Researcher: The target is the DUF192 domain-containing protein from Alloalcanivorax marinus, possibly just one domain of it.

Target sequence: MGDPQRPVRVEVASTPEQRARGLMERDRLAADAGMLFRFDPPAPAEQGFYMYRTRIPLDIAFLDADGRILDIQTMTPCDSRVAVLCRVYRPGQGYHQALEVNAGYFQRHGIRPGDRVHPARGDTCR

Starting nanobody, numbered sequentially along the chain: QVQLVESGGGLVQAGDSLRLACAASGITISTYVMGWFRQAPGKEREYIARIAGERGYTYYADSVKGRYTISRDNAKNTAYLQMNSLKPEDTANYYCAARKPDEGSRIVPPYDYWGQGTQVTVSS

Folding the sequences together gives this model.
């Protein structure tokens, strides 16, 4: 491949409360850290993400059940006090997971739609 | 029982305008996020616009921004989509949908209620 594998240490958001909070109100995210969102049942195509109260720019990869990247988007902080005014980021299809990392991460590592995110030990993803 | 009933679709020519209506019963639309979606044959359903909150905050997809206007009449419990400068690529079945607001969340929840749709066909 063009880019060496680099593990990402993830917090996992599996409950509705964990997913709703996400990475809100954090001032930084370590260069190789992220958050893995898991949806069971799978998220329908119209379910998306706000950057509401999210202070750092992020990349998001929307994933199928096998960890295949369906879409990658770069998200910018939303400074609105009203969440409904924030941009909604959606992949245009249903998805089972989403991985958030610092903005630019996927481009810097040559990661593109169609690539796979593999689980590693514990809370680490490739 | 909640019902959303779309109306106002039809066959028009490129450049024309149409106004779609979504009459709601069983919910009070002022307390919901009202949205419009469309689906062309063989394509995924596309988000178009939403209106939410007591003040009627609006948001539009880039594909329709500047041409479409979402509005509502709370007294009639009806949401509207004004579509101007229609193009053949706007041809689709248009759906009204409603969801509860999700304040304080990173996740936009799915829509709870959907209409059956109204067809818009734009000929060249």
């Amino acid at each position: 491949m063009g880019d060496p594998q680099r593990p990402v240490r993830v917090e996992v958001a599996s409950t509705p409360e964990q997913r709703a909070r996400g990475l809100m109100e954090r001032d930084r995210l370590a260069a190789d850290a992220g958050m893995l969102f898991r949806f069971d049942p799978p998220a329908p195509a119209e379910q998306g993400f706000y950057m509401y109260r999210t202070r750092i720019p992020l990349d998001i990869a929307f994933l199928d059940a096998d960890g295949r990247i369906l879409d990658i988007q770069t998200m910018t902080p939303c400074d609105s006090r009203v969440a409904v005014l924030c941009r909604v980021y959606r992949p245009g299809q249903g998805y089972h997971q989403a991985l958030e990392v610092n903005a630019g991460y996927f481009q810097r590592h040559g990661i593109r739609p169609g690539d796979r995110v593999h689980p590693a030990r514990g809370d680490t993803c490739r | 029982q909640v019902q959303l009933v779309e109306s106002g679709g039809g066959l028009v020519q490129a450049g024309d305008s149409l106004r779609l209506a979504c009459a709601a019963s069983g919910i009070t639309i002022s307390t919901y996020v009202m949205g419009w979606f469309r689906q062309a044959p063989g394509k995924e359903r596309e988000y178009i616009a939403r209106i939410a909150g007591e003040r009627g905050y609006t948001y539009y997809a880039d594909s329709v921004k500047g041409r479409y206007t979402i509005s509502r009449d709370n007294a009639k419990n009806t949401a509207y989509l004004q579509m101007n400068s229609l193009k053949p690529e706007d041809t689709a079945n248009y759906y009204c949908a409603a969801r509860k607001p999700d304040e304080g969340s990173r996740i936009v929840p799915p829509y709870d209620y959907w209409g059956q749709g109204t067809q818009v066909t734009v000929s060249s």

All structures and outcomes here are computed predictions, not measurements.

What happens with Gly104→Met and Arg106→Tyr in the binder's CDR3?

Modeller: The pair is predicted to impair binding severely, and no reliable pose emerges. Gly104 only grazes the target, but Arg106 hydrogen-bonds to target Thr54 and forms a salt bridge with target Glu100. Tyrosine cannot supply that charge, though either substitution could be responsible.

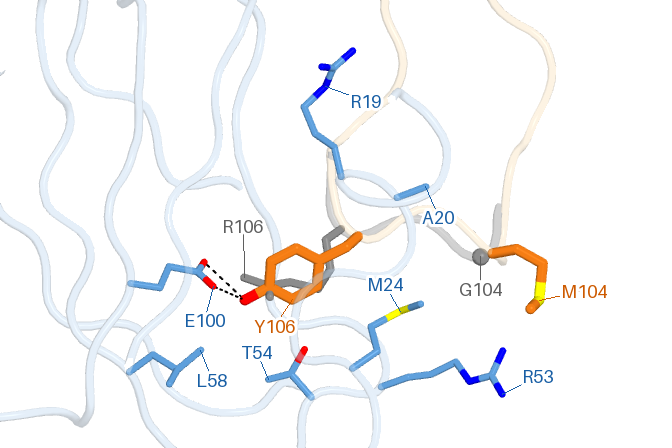
Arg106→Tyr and Gly104→Met near target Ala20, Met24, Thr54 and Glu100, with old side chains gray, new ones orange and target residues blue. Dashes in these pictures mark polar contacts in a single prediction; some don't hold up in repeat predictions, and the text doesn't count them.

Researcher: And Gly104→Asn with Val108→Tyr?

Modeller: Predicted binding is essentially unchanged, so the starting design remains the incumbent. Asn104 rests against target Tyr52. Tyr108 keeps valine's backbone hydrogen bond to target Gly48 and its packing on target Tyr50 and Val88, so the larger ring finds no new partner.

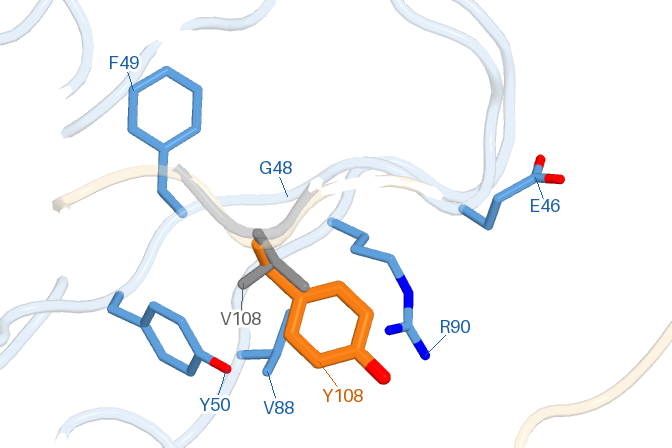
Val108→Tyr beside target Gly48, Tyr50 and Val88.

Researcher: What about Gly104→Asp with Pro110→Leu?

Modeller: This variant is predicted to improve binding and becomes the incumbent. Asp104 hydrogen-bonds to target Tyr52 and pairs with the positive charge of target Arg53. Leu110, further along CDR3, lies against target Pro44 and Gln47, where proline met Pro44 and Glu46. Binder Val108 also gains a backbone hydrogen bond to target Gln47. Either substitution may contribute.

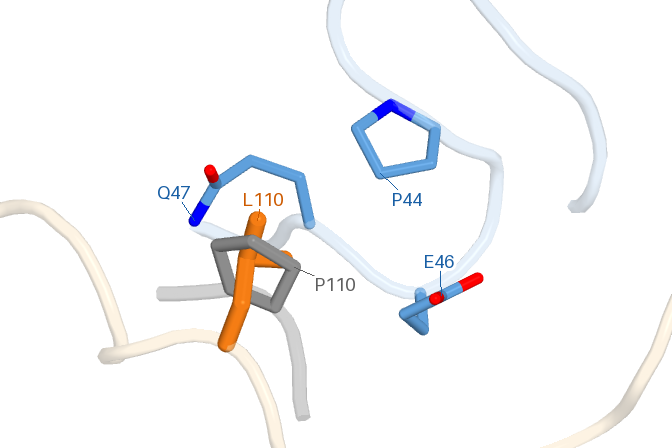
Pro110→Leu beside target Pro44, Glu46 and Gln47.

Researcher: How does Thr58→Ala in CDR2 fare alongside Arg106→Ile?

Modeller: They are predicted to improve binding, and both carry forward. Position 58 merely brushes target Leu85 either way. Ile106 gives up arginine's polar side-chain contacts, keeps the backbone hydrogen bonds to target Ala20 and Tyr50, and adds packing on target Phe37 and Phe49. Covering those aromatic rings plausibly outweighs the salt bridge, although Ala58 may help too.

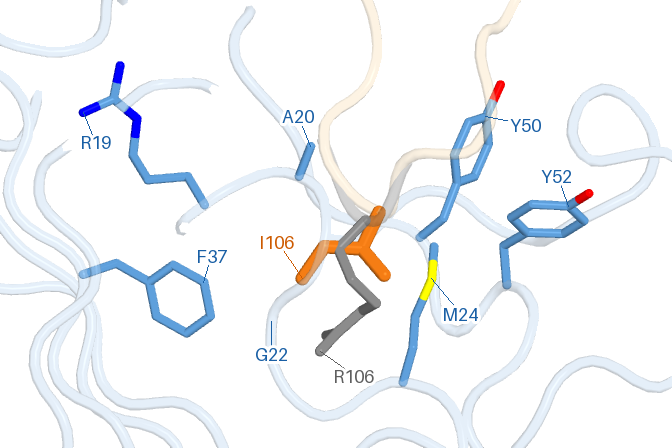
Arg106→Ile among target Ala20, Met24, Phe37 and Tyr50.

Researcher: Suppose that design takes Ile106→Val and Leu110→Phe.

Modeller: That is predicted to impair binding sharply, so the incumbent stays. Valine, one carbon shorter, keeps the backbone bonds but packs only against target Met24, losing both phenylalanines. Phe110 retains target Pro44 but loses Glu46 and Gln47. Both sites seem sensitive to shape as well as hydrophobicity.

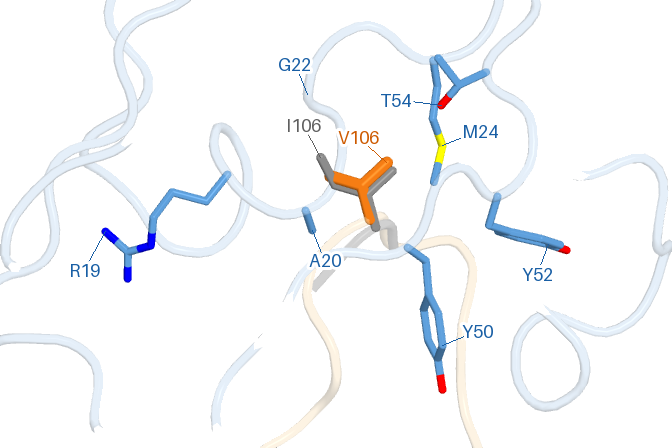
Ile106→Val near target Ala20, Met24 and Tyr50.

Researcher: What do Ala58→Gly and Ile106→Met do?

Modeller: They are predicted to impair binding and are dropped. Gly58 still just skims target Leu85. Met106 lies along target Gly22, Leu23 and Met24 instead of reaching Phe37 and Phe49. Lost aromatic packing is a likely cause, but glycine could also loosen CDR2.

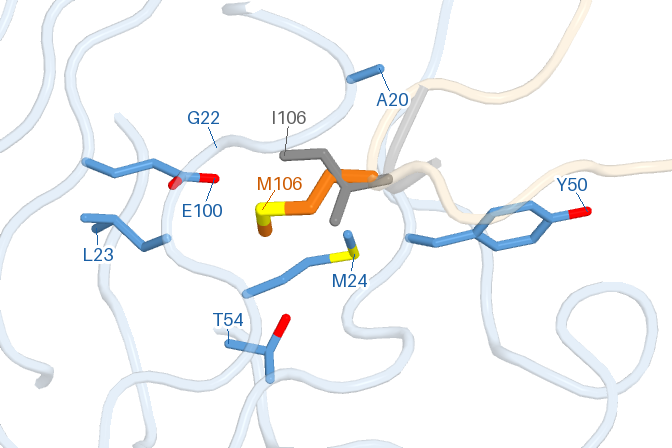
Ile106→Met beside target Gly22, Leu23 and Met24.

Researcher: And Arg50→Leu in CDR2 with Leu110→Glu?

Modeller: The combination is predicted to impair binding greatly. Arg50 hydrogen-bonds to the backbone of target Val84 and Cys86, whereas leucine keeps only the packing on Val84. Binder Tyr57 and Tyr59 lose contacts too. Glu110 hardly reaches leucine's partners, and its charge may be unwelcome near target Glu46. Neither is kept.

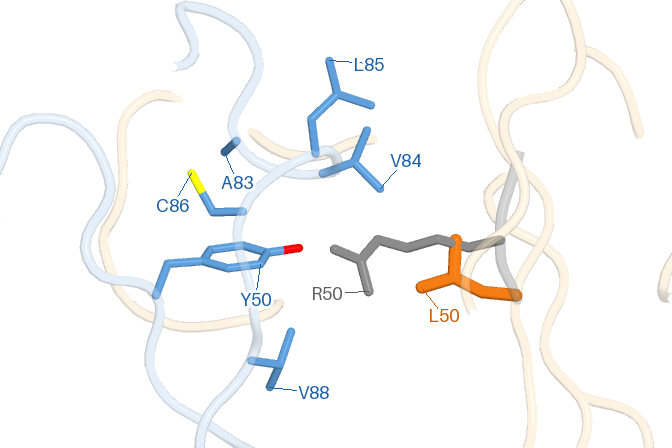
Arg50→Leu near target Val84, Leu85 and Cys86.

Researcher: What about Asp104→Pro alone?

Modeller: It is predicted to impair binding, so aspartate stays. The salt bridge to target Arg53 disappears, and proline makes only glancing contacts. That suggests the charge pair is useful, though proline's rigid backbone may also disturb the loop.

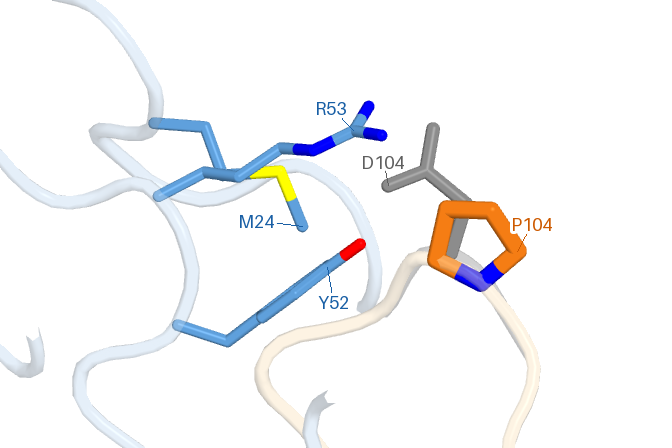
Asp104→Pro near target Met24, Tyr52 and Arg53.

Researcher: How about Gly56→Ala in CDR2?

Modeller: This one is predicted to improve binding and joins the incumbent. Neither residue touches the target consistently, so local contacts don't explain it. Binder framework Arg45 gains a salt bridge with target Glu46. Alanine might steady CDR2, but that is conjecture.

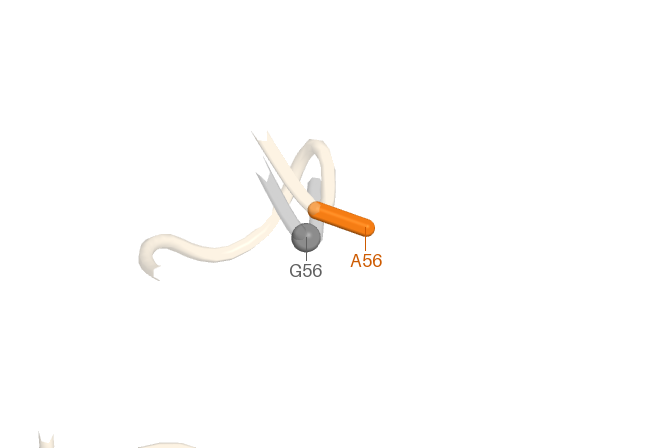
Gly56→Ala, with no target residue close enough to draw.

Researcher: What follows from Tyr59→Met in CDR2 with Ile107→Asp in CDR3?

Modeller: Together they are predicted to impair binding drastically, leaving no dependable pose, and the incumbent stands. Tyr59 spreads over target Leu85, Cys86 and Arg87, while Ile107 packs against target Arg19 and Phe49. Losing the ring could hurt, as could burying a charge beside phenylalanine, even with arginine nearby.

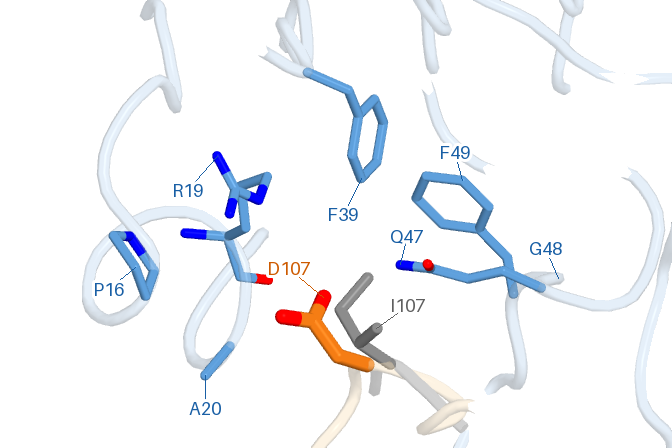
Ile107→Asp near target Arg19, Phe39 and Phe49.

Researcher: And Arg50→Glu with Ser105→Val?

Modeller: These are predicted to impair binding heavily, with no credible pose, and are discarded. Glutamate cannot donate arginine's hydrogen bonds to the target backbone. Ser105 sits against target Ala20, where branched valine might crowd the loop. Their effects can't be separated.

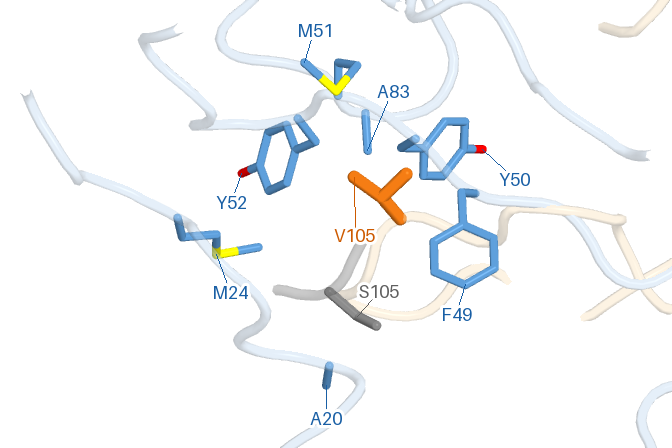
Ser105→Val, laid onto the earlier design's pose, near target Ala20, Met24 and Tyr50.

Researcher: What does Arg99→Lys do in CDR3?

Modeller: By itself it is predicted to impair binding severely, and the pose becomes uncertain, so arginine stays. Arg99 hydrogen-bonds to target Tyr50. Lysine preserves the charge, which suggests that arginine's reach or its flat, multi-donor tip is what matters.

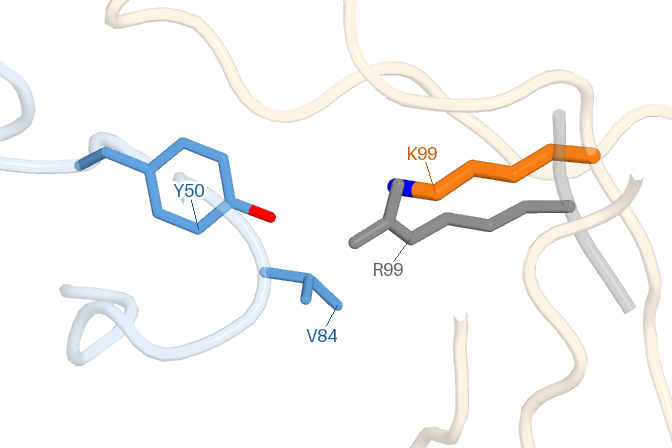
Arg99→Lys near target Tyr50 and Val84.

Researcher: How do Ser105→Arg and Ile106→Leu compare with the incumbent?

Modeller: They are predicted to impair binding greatly, yield no trustworthy pose and are set aside. Arginine may be too bulky for serine's place against target Ala20. Leucine branches differently from isoleucine and may fit target Met24, Phe37 and Phe49 poorly. Both explanations are tentative.

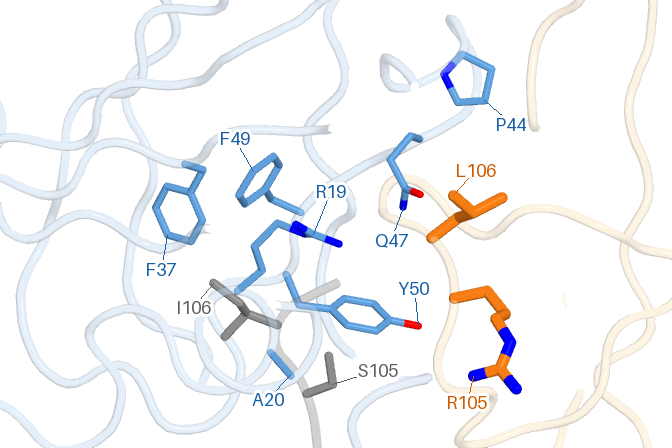
Ile106→Leu and Ser105→Arg, laid onto the earlier design's pose, near target Ala20, Phe37 and Phe49.

Researcher: What if Ile106→Arg and Leu110→Pro restore those starting residues?

Modeller: The reversal is predicted to impair binding sharply, so isoleucine and leucine remain. Arg106 regains target Thr54 and Glu100 but leaves both phenylalanines. Pro110 scarcely meets target Gln47, and binder Val108 loses its backbone bond there. The restored polar contacts apparently don't compensate.

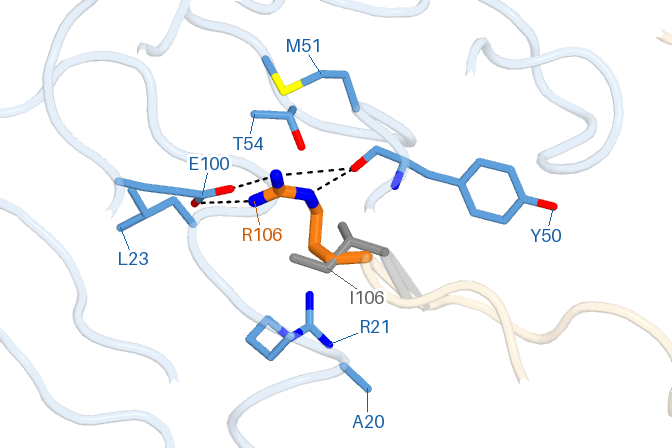
Ile106→Arg near target Ala20, Tyr50, Thr54 and Glu100.

Researcher: And Thr31→Asp in CDR1 with Asp112→Glu in CDR3?

Modeller: Predicted binding stays about level, and the incumbent is retained. Neither position has lasting contact with the target, before or after. Binder Asp102 picks up a hydrogen bond to the backbone of target Val84, without evident benefit.

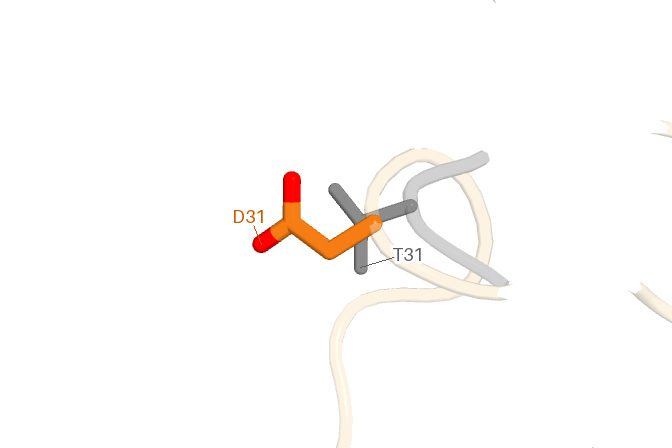
Thr31→Asp, with no target residue near enough to show.

Researcher: What about Tyr59→Arg?

Modeller: It is predicted to impair binding and is not adopted. Arginine packs on target Leu85 and hydrogen-bonds to its backbone, but loses Cys86 and Arg87. A broad, neutral ring probably suits this patch better than a positive charge close to target Arg87.

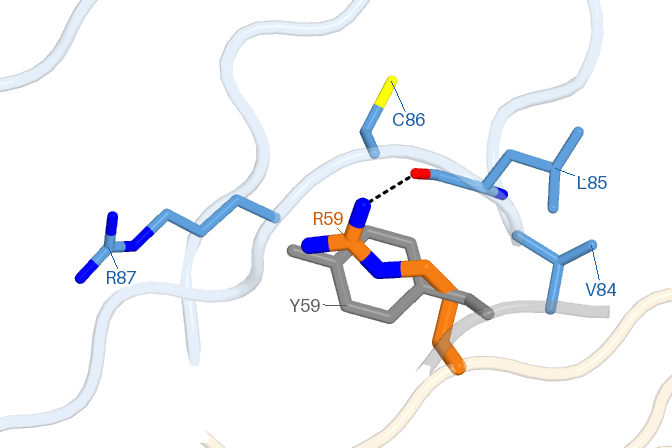
Tyr59→Arg beside target Leu85, Cys86 and Arg87.

Researcher: Which design comes out best overall?

Modeller: The one carrying Gly56→Ala, Thr58→Ala, Gly104→Asp, Arg106→Ile and Pro110→Leu. It is predicted to improve binding greatly over the start, with moderate confidence in the modelled interface.

Final sequence: QVQLVESGGGLVQAGDSLRLACAASGITISTYVMGWFRQAPGKEREYIARIAGERAYAYYADSVKGRYTISRDNAKNTAYLQMNSLKPEDTANYYCAARKPDEDSIIVPLYDYWGQGTQVTVSS

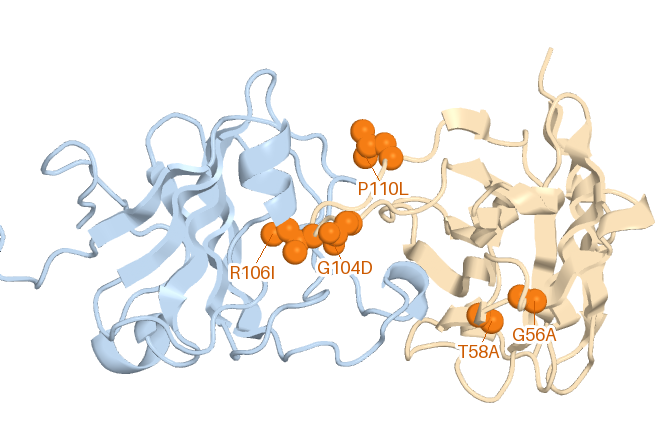
The final complex, target pale blue and binder pale orange, with side chains that differ from the start as orange spheres.

Researcher: So what does this target want from a binder?

Modeller: The predictions favor a CDR3 that combines backbone hydrogen bonds from positions 106 and 108 with well-fitted hydrophobic side chains. That means Ile106 against target Phe37 and Phe49, Ile107 against Arg19 and Phe49, and Leu110 against Pro44 and Gln47. Position 108 appears to accept valine or tyrosine. Around these, they favor Asp104 facing target Arg53, Arg99 bonding to target Tyr50 and a small serine at 105.

In CDR2, they favor Arg50 bonding to the backbone of target Val84 and Cys86, Tyr59 covering target Leu85 to Arg87, and alanine over glycine at 56.

Single substitutions argue against Lys99, Pro104 and Arg59. Paired ones suggest, less certainly, avoiding acids at 107 and 110, extra bulk at 105, and replacements for Arg50 or Ile106, even seemingly conservative ones.